The binder covered a mixed surface on a glyoxalase/fosfomycin resistance/dioxygenase domain-containing protein from Rhodobacterales. There the target's strands displayed phenylalanine, methionine, leucine and histidine side chains, bordered by a short acidic helix and a loop bearing glutamate and prolines.

Target sequence: MSFEPYIHFQGNCEEAMRFYADLFGTEPPFLMRYGDMPEASEGMSEAGKARVMHALIKLGDGALMASDWPEGRDRPQSSVSISHVSDSRAAAQAIFERLLDRAEEMMMPFGETFWADGFGMLRDRFGTAWMINGPTKM

Starting sequence of the 90-residue minibinder: SYDRRETRAQREAKIEAAVEASRRQYADRGYDRVEVEHYFSVFSEDGKTRAIAVLLRLSNARGRVAEVAVFLRDRGGEVSFVRIRVLFER

Co-folded model of the target and the binder:
């Protein structure tokens, strides 16, 4: 039994999830669009049908899941952050730097902390908040 | 999101239907192994139809691999096939 993150986007879920798949080195995302289920997309525009109803990338034993809100029902992402722990400080820093490219906000620059060998916080170009950790300190 | 009213037995039956649909559609491609990678279901807003997607990995001993998404629909307990989409094939 586990908790898994589920991100809601405002129309750019596919772009975001393809970026995260490349960033974390996963297989391409599974994508199910609203238009794939006629009953779920009745009355939507072509842009609305192209929106992502469900998406997933696999990371180790877990998953990052996401969707777009239905067209016309967008809500902003919340204050929740997704925490990732990399195998090394160098890997964490590389991930953080790629997320920082055109990021909406850098909340904490990547650096040493008492709990992690490298740590940073940001909101990326897709509106997703991240906490990126190198190896945990005890 | 997950619908809490779907029983394990109902989910397993839909997974079996998806696997069988993939076997029928790709029978002549030489795949002999099917693995279930992901299951997703959600009710439509009117509450009458459950949309289902089953992500499957198809493979054979020669190393050929495909991933497909099988879309099903459950309306009032009647499960029907919608389509299969190939995500990739190698």
């Amino acid at each position: 039994m586990s908790f898994e993150p589920y991100i809601h986007f405002q129309g750019n879920c596919e772009e975001a999830m393809r970026f995260y798949a490349d960033l974390f080195g996963t297989e391409p995302p599974f994508l199910m669009r609203y238009g794939d289920m006629p009953e779920a997309s009745e009355g939507m525009s072509e842009a609305g049908k192209a929106r992502v109803m469900h998406a997933l990338i696999k990371l180790g034993d877990g998953a990052l899941m996401a969707s777009d809100w239905p067209e016309g029902r967008d809500r902003p992402q919340s204050s929740v952050s997704i925490s990732h722990v990399s195998d090394s400080r160098a890997a964490a820093q590389a991930i953080f730097e790629r997320l920082l490219d055109r990021a909406e906000e850098m909340m904490m620059p990547f650096g040493e902390t008492f709990w992690a060998d490298g740590f940073g916080m940001l909101r990326d170009r897709f509106g997703t908040a991240w906490m990126i950790n190198g190896p945990t300190k005890m | 999101s997950y619908d809490r009213r779907e029983t394990r037995a109902q989910r397993e039956a839909k997974i079996e239907a998806a696997v069988e649909a993939s076997r029928r559609q790709y029978a002549d491609r030489g795949y002999d192994r099917v693995e279930v990678e992901h299951y997703f279901s959600v009710f439509s807003e009117d509450g009458k139809t459950r949309a289902i997607a089953v992500l499957l990995r198809l493979s054979n001993a020669r190393g050929r691999v495909a991933e497909v998404a099988v879309f099903l629909r459950d309306r009032g307990g009647e499960v029907s096939f919608v389509r299969i989409r190939v995500l990739f094939e190698r």

The binder met this surface mainly with its own strands. Its Phe40, Ala53, Leu55, Ala69, Phe71 and Leu87 lay over the patch formed by target Phe30 and Met32, while its arginines paired with target Glu27, Asp36 and Glu39. All structures and binding outcomes here came from computation rather than experiment. Each variant was made from the best design so far, the incumbent, and compared with it.

## Variant 1: E45P

The mutation E45P replaced a binder loop glutamate that formed a salt bridge with target Arg73. The model indicated that the interface remained about as strong, and the starting design stayed the incumbent. Pro45 rested against target Ala40 instead. Either the salt bridge was worth little, as is common for exposed ion pairs, or the new contact made up for it.

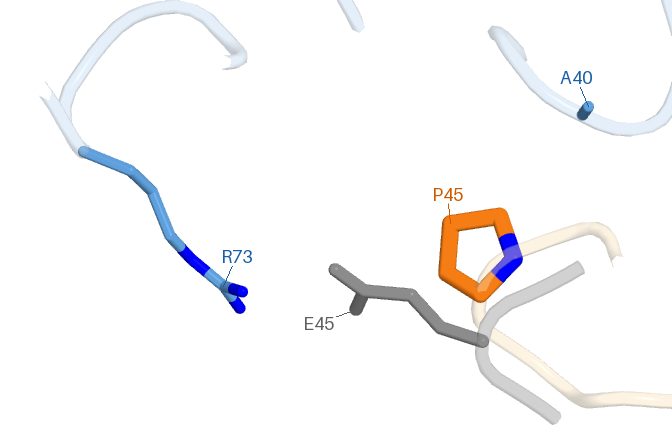
E45P beside target Ala40 and Arg73, with the old side chain in gray, the new one in orange and target residues in blue. Each close-up shows one of several predicted models, with close polar atoms joined by dashes; the text counts only contacts that most of the models share.

## Variant 2: R73K

The binder's own Arg73, on its third strand, paired with Glu39 in the target helix. When R73K was applied, predicted binding stayed flat, and the mutation was not kept. Lys73 made the same salt bridge, suggesting that either positive side chain could serve here.

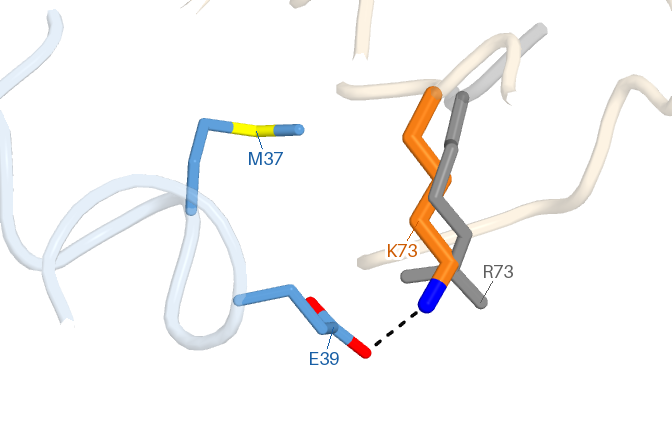
The binder's R73K mutation with target Met37 and Glu39.

## Variant 3: R83K

R83K made the same exchange on the fourth strand, where binder Arg83 formed a salt bridge with target Asp36 and a hydrogen bond to its backbone. With this mutation, the modelled complex seemed more tightly bound, and the variant became the incumbent. Lys83 kept the salt bridge and lay against Asp36 without the hydrogen bond. Elsewhere, binder Phe88 gained contact with target Pro28, while binder Glu37 lost its packing against target Lys58. The slimmer lysine may have let the strand settle more favorably.

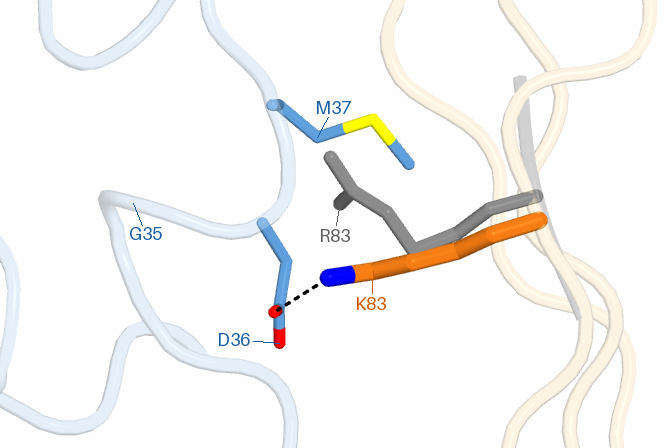
R83K next to target Gly35, Asp36 and Met37.

## Variant 4: A66L

A66L enlarged a third-strand alanine that had no lasting contact with the target. According to the model, it weakened the interface, so alanine was retained. Leu66 made no lasting contact either, but target Glu27 now paired with binder Arg57 and lay near the like charge of binder Glu67. The contacts did not clearly explain the loss, which may have arisen within the binder.

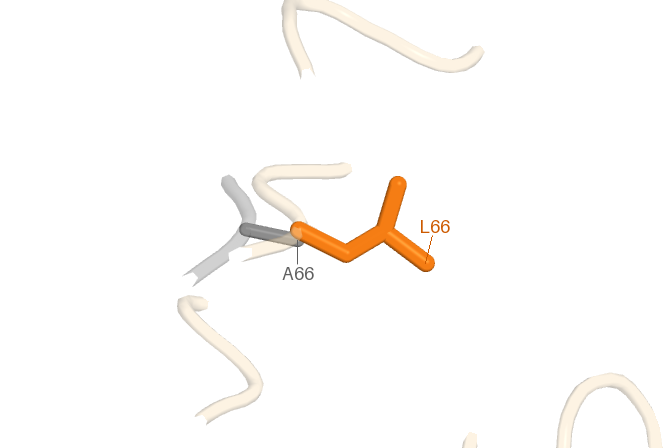
A66L, with no target residue near enough to be drawn.

## Variant 5: L87V

Leu87, on the binder's fourth strand, leaned on target Phe30. When L87V was introduced, predicted binding rose, and the mutation joined R83K in the incumbent. Val87 touched target Pro28 as well as Phe30. Valine is shorter than leucine and well suited to strands, and it probably fitted more closely where the target's loop ran into its strand.

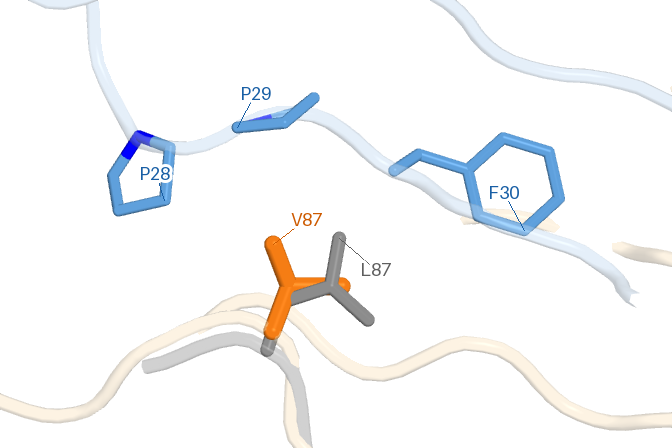
L87V with target Pro28, Pro29 and Phe30.

## Variant 6: A51P

Binder Ala51, on the second strand, sat against target Met37. With A51P, the computed complex seemed just as tightly bound, and the incumbent stood. Pro51 kept that contact and also reached target Met53. Proline lacks the backbone hydrogen that strands use for pairing, so a small structural cost may have offset the added packing.

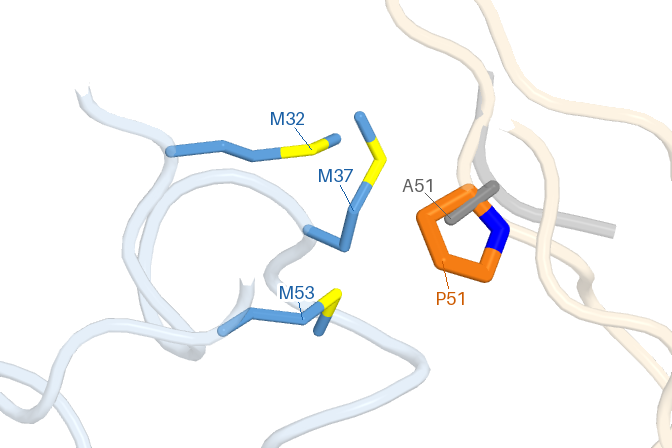
A51P among target Met32, Met37 and Met53.

## Variant 7: F40Y

F40Y added a hydroxyl to a ring on the binder's first strand that contacted target Met32 and His54. The model suggested that this left the strength of the interface intact, and phenylalanine stayed. Tyr40 touched the same residues, so the shared ring presumably did the work and the hydroxyl mattered little.

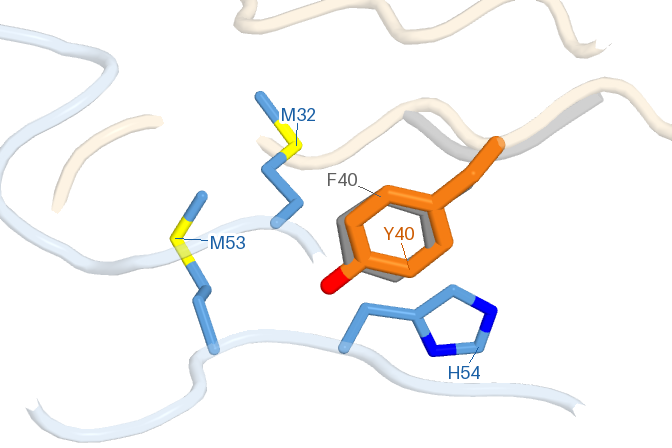
F40Y with target Met32, Met53 and His54.

## Variant 8: F71G

Phe71, on the binder's third strand, spanned target Phe30, Met32, Asp36 and Met37. When F71G removed its side chain, predicted binding fell, and the variant was set aside. Gly71 only grazed Phe30 and Met32, and the binder shifted on the target. Binder His38 lost its hydrogen bond to target His54 and its contact with target Leu56, while binder Phe40 left target Met32. New contacts, including one between binder Phe40 and target Tyr6, did not compensate. The ring at position 71 apparently helped to hold the binder in register.

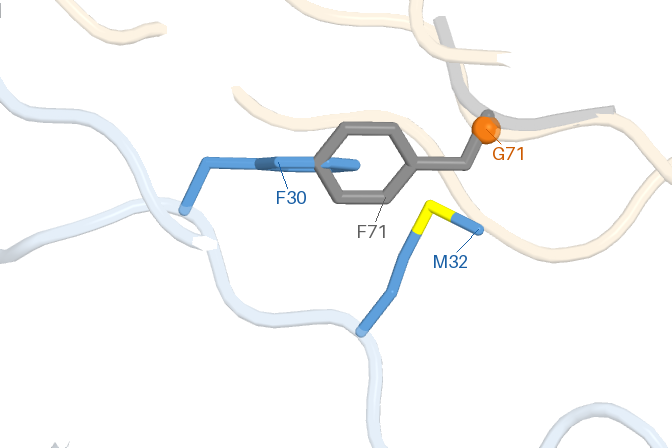
F71G near target Phe30 and Met32, with the old binder laid onto the new pose.

## Variant 9: E37G

Binder Glu37, on the first strand, formed a salt bridge with target Lys58. With E37G, the modelled complex seemed more loosely bound, and glutamate was kept. Gly37 made a backbone hydrogen bond to Lys58 but could not balance its charge. The lost ion pair was a likely cause, although glycine may also have loosened the strand.

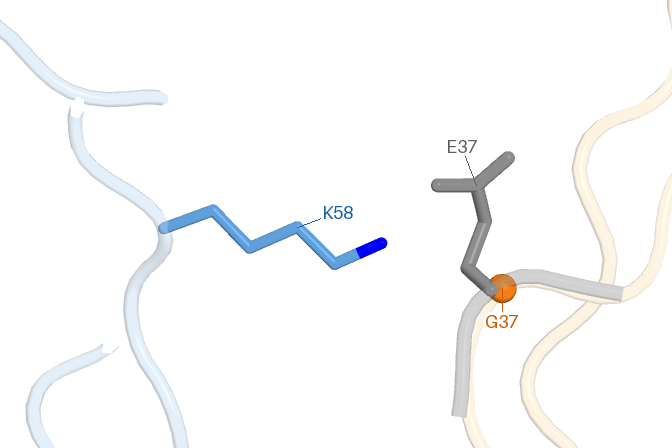
E37G beside target Lys58.

## Variant 10: F40I

F40I put a branched aliphatic side chain in place of the binder ring that lay on target Met32 and His54. The model reported a weaker interface, and the incumbent was unchanged. Ile40 still touched His54 but traded Met32 for target Phe30, and binder His38 lost its hydrogen bond to His54. Since tyrosine had been tolerated, a flat aromatic ring seemed to suit this site, perhaps partly by supporting the neighboring hydrogen bond.

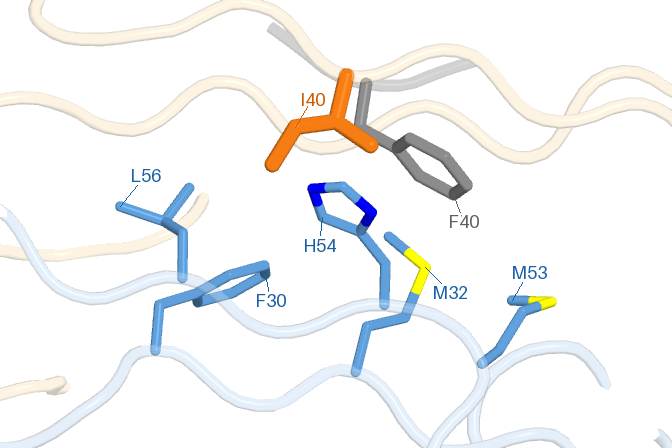
F40I with target Phe30, Met32, Met53, His54 and Leu56.

## Variant 11: A51T

A51T replaced the binder alanine beside target Met37 with a slightly larger, polar residue. When it was applied, expected binding held level, and alanine remained. Thr51 touched both Met32 and Met37 of the target. Among other adjustments, binder Val82 met target Pro38, while binder Ala53 and Phe71 lost contact with target Met32 and Phe30, respectively. The gains and losses appeared to cancel.

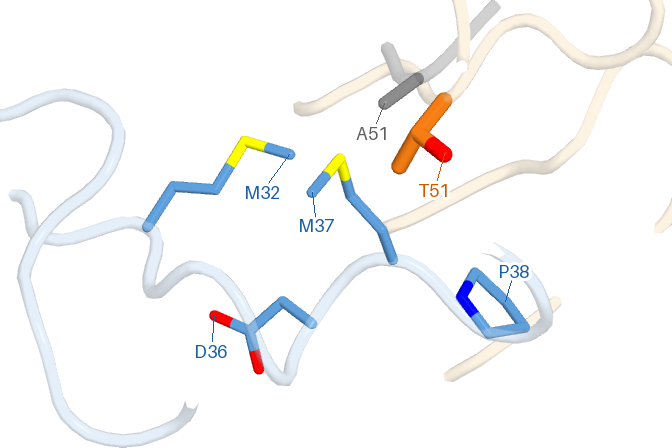
A51T near target Met32, Asp36, Met37 and Pro38.

## Variant 12: F71V

F71V substituted valine for the binder ring that reached from target Phe30 and Met32 across to Asp36 and Met37. With this mutation, the predicted complex seemed far more loosely bound, and Phe71 was retained. Val71 reached only Met37, and a new contact between binder Ser44 and target Glu39 did not make up the difference. Like glycine, valine was probably too small to bridge the target's strand and helix. The contacts did not establish why its penalty was the larger.

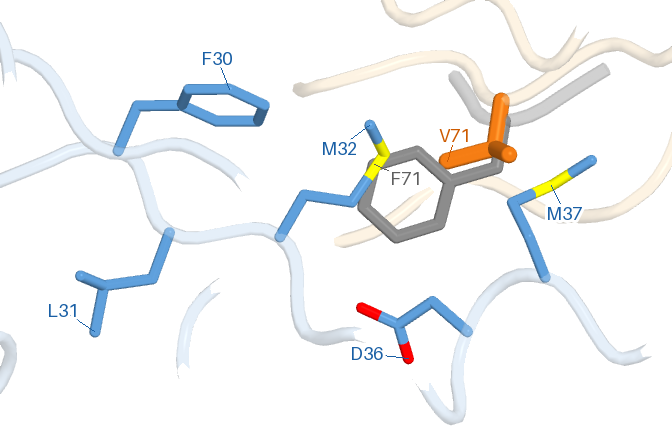
F71V with target Phe30, Leu31, Met32, Asp36 and Met37.

## Variant 13: F88K

Phe88, on the binder's fourth strand, lay against Glu27 and Pro28 of the target loop. The model indicated that F88K weakened the interface, and it was not carried forward. Lys88 formed a salt bridge with Glu27 but gave up the packing, and binder Ala53 and Phe71 both lost contact with target Phe30. Aromatic rings stack well on proline, and that contact was plausibly worth more than another ion pair at the rim.

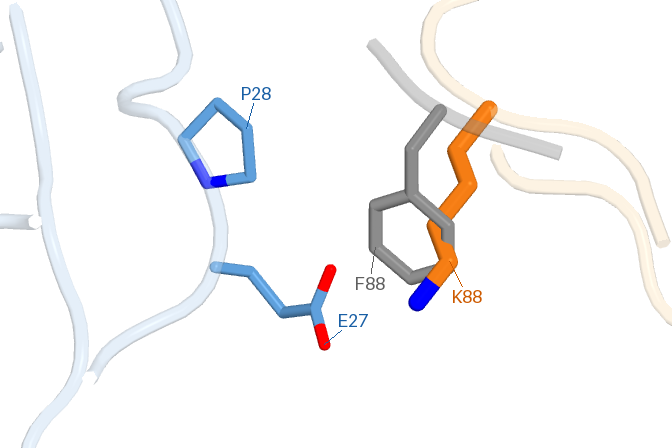
F88K beside target Glu27 and Pro28.

## Variant 14: R85H

On the same strand, binder Arg85 formed a hydrogen bond to the backbone of target Leu31 and a salt bridge with target Asp36, while lying near the like charge of target Arg33. When R85H was made, computed binding went down, so arginine stayed. His85 merely brushed Leu31. Shorter and mostly uncharged at neutral pH, histidine presumably gave up more attraction than it relieved repulsion.

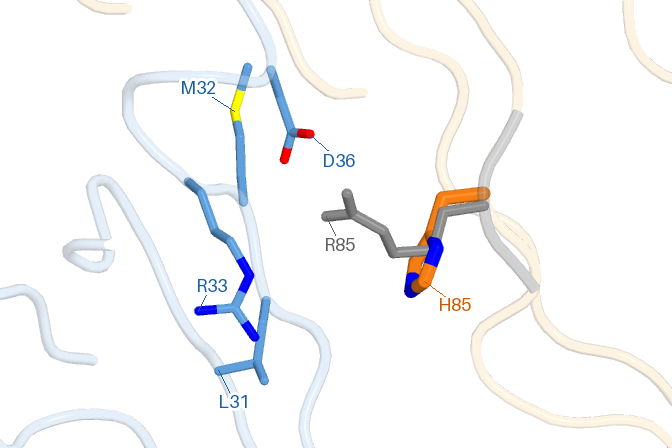
R85H with target Leu31, Met32, Arg33 and Asp36.

## Variant 15: A51D

A51D placed a negative charge where binder Ala51 touched target Met37. With aspartate there, the modelled complex seemed less tightly bound, and the incumbent stood. Asp51 still contacted Met37, but binder Ala53 and Phe71 came away from target Phe30. Because proline and threonine had been tolerated, charge was the likely difficulty: a carboxylate is costly to strip of water against methionine, and the target helix was already acidic.

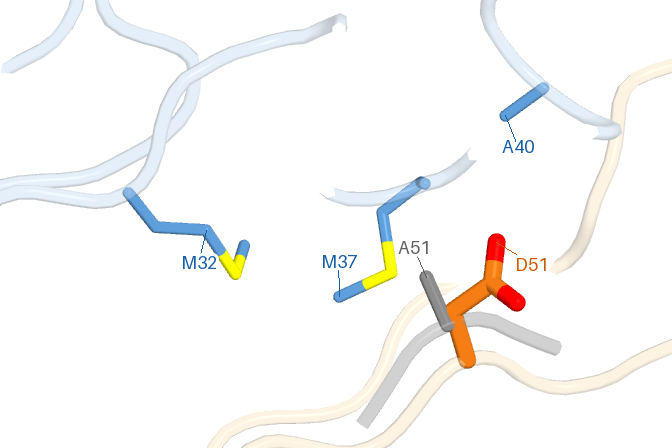
A51D near target Met32, Met37 and Ala40.

## Variant 16: S44L

Ser44, in a binder loop, touched target Ala40. According to the model, S44L strengthened the interface, and the variant became the incumbent. Leu44 lay against both Glu39 and Ala40 of the target. The larger nonpolar side chain probably covered more of the helix, where even a glutamate offers methylene groups for packing.

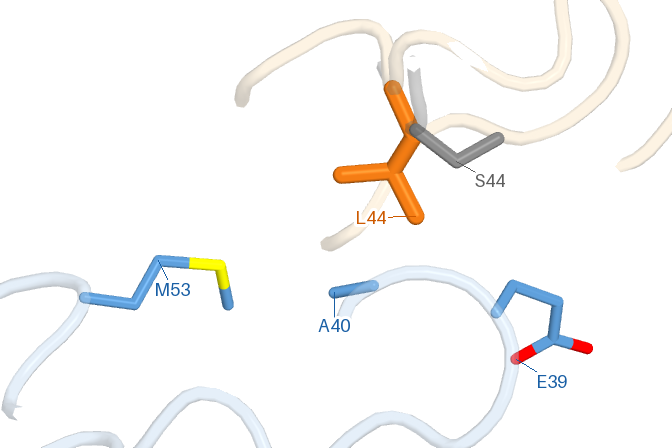
S44L with target Glu39, Ala40 and Met53.

## The resulting design and the target's preferences

The best design of the series carried S44L/R83K/L87V. Its predicted binding was far better than that of the starting design, and its interface was modelled with confidence.

Final sequence: SYDRRETRAQREAKIEAAVEASRRQYADRGYDRVEVEHYFSVFLEDGKTRAIAVLLRLSNARGRVAEVAVFLRDRGGEVSFVKIRVVFER

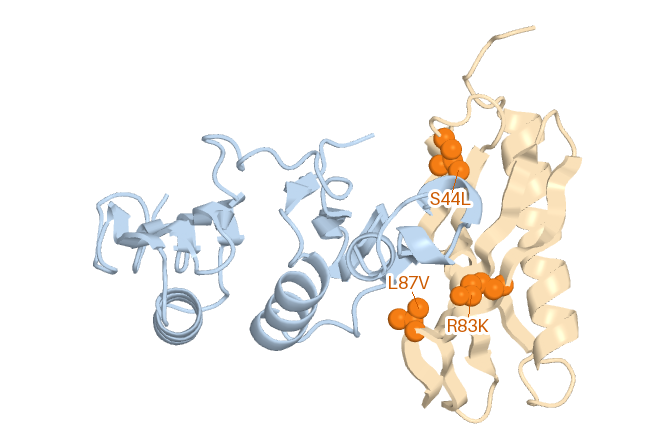
The whole final complex, with the target in pale blue, the binder in pale orange and the side chains that differ from the start as orange spheres.

The predictions favored a binder that laid aromatic rings over the target's nonpolar surface. Binder Phe71 bridged the target's Phe30 and Met32 patch and its helix, phenylalanine or tyrosine at binder position 40 covered target Met32 and His54, and binder Phe88 met target Glu27 and Pro28. Aliphatic residues extended this cover, with valine preferred at binder position 87 and leucine at 44. The binder's Ala53, Leu55 and Ala69 also contacted target Phe30, and its His38 bonded to target His54, but these positions were not varied.

Around that core, the predictions favored complementary charges with sufficient reach: binder Glu37 opposite target Lys58, and binder Lys83 and Arg85 opposite target Asp36. Lysine was preferred to arginine at binder position 83, whereas either served at 73, and the salt bridge from position 45 was replaceable.

The changes to avoid, by the same predictions, were replacing the rings at binder positions 40, 71 and 88 with small, branched or charged residues, shortening the charged side chains at 37 and 85, and adding bulk at 66. Position 51, beside target Met37, was best kept small and uncharged.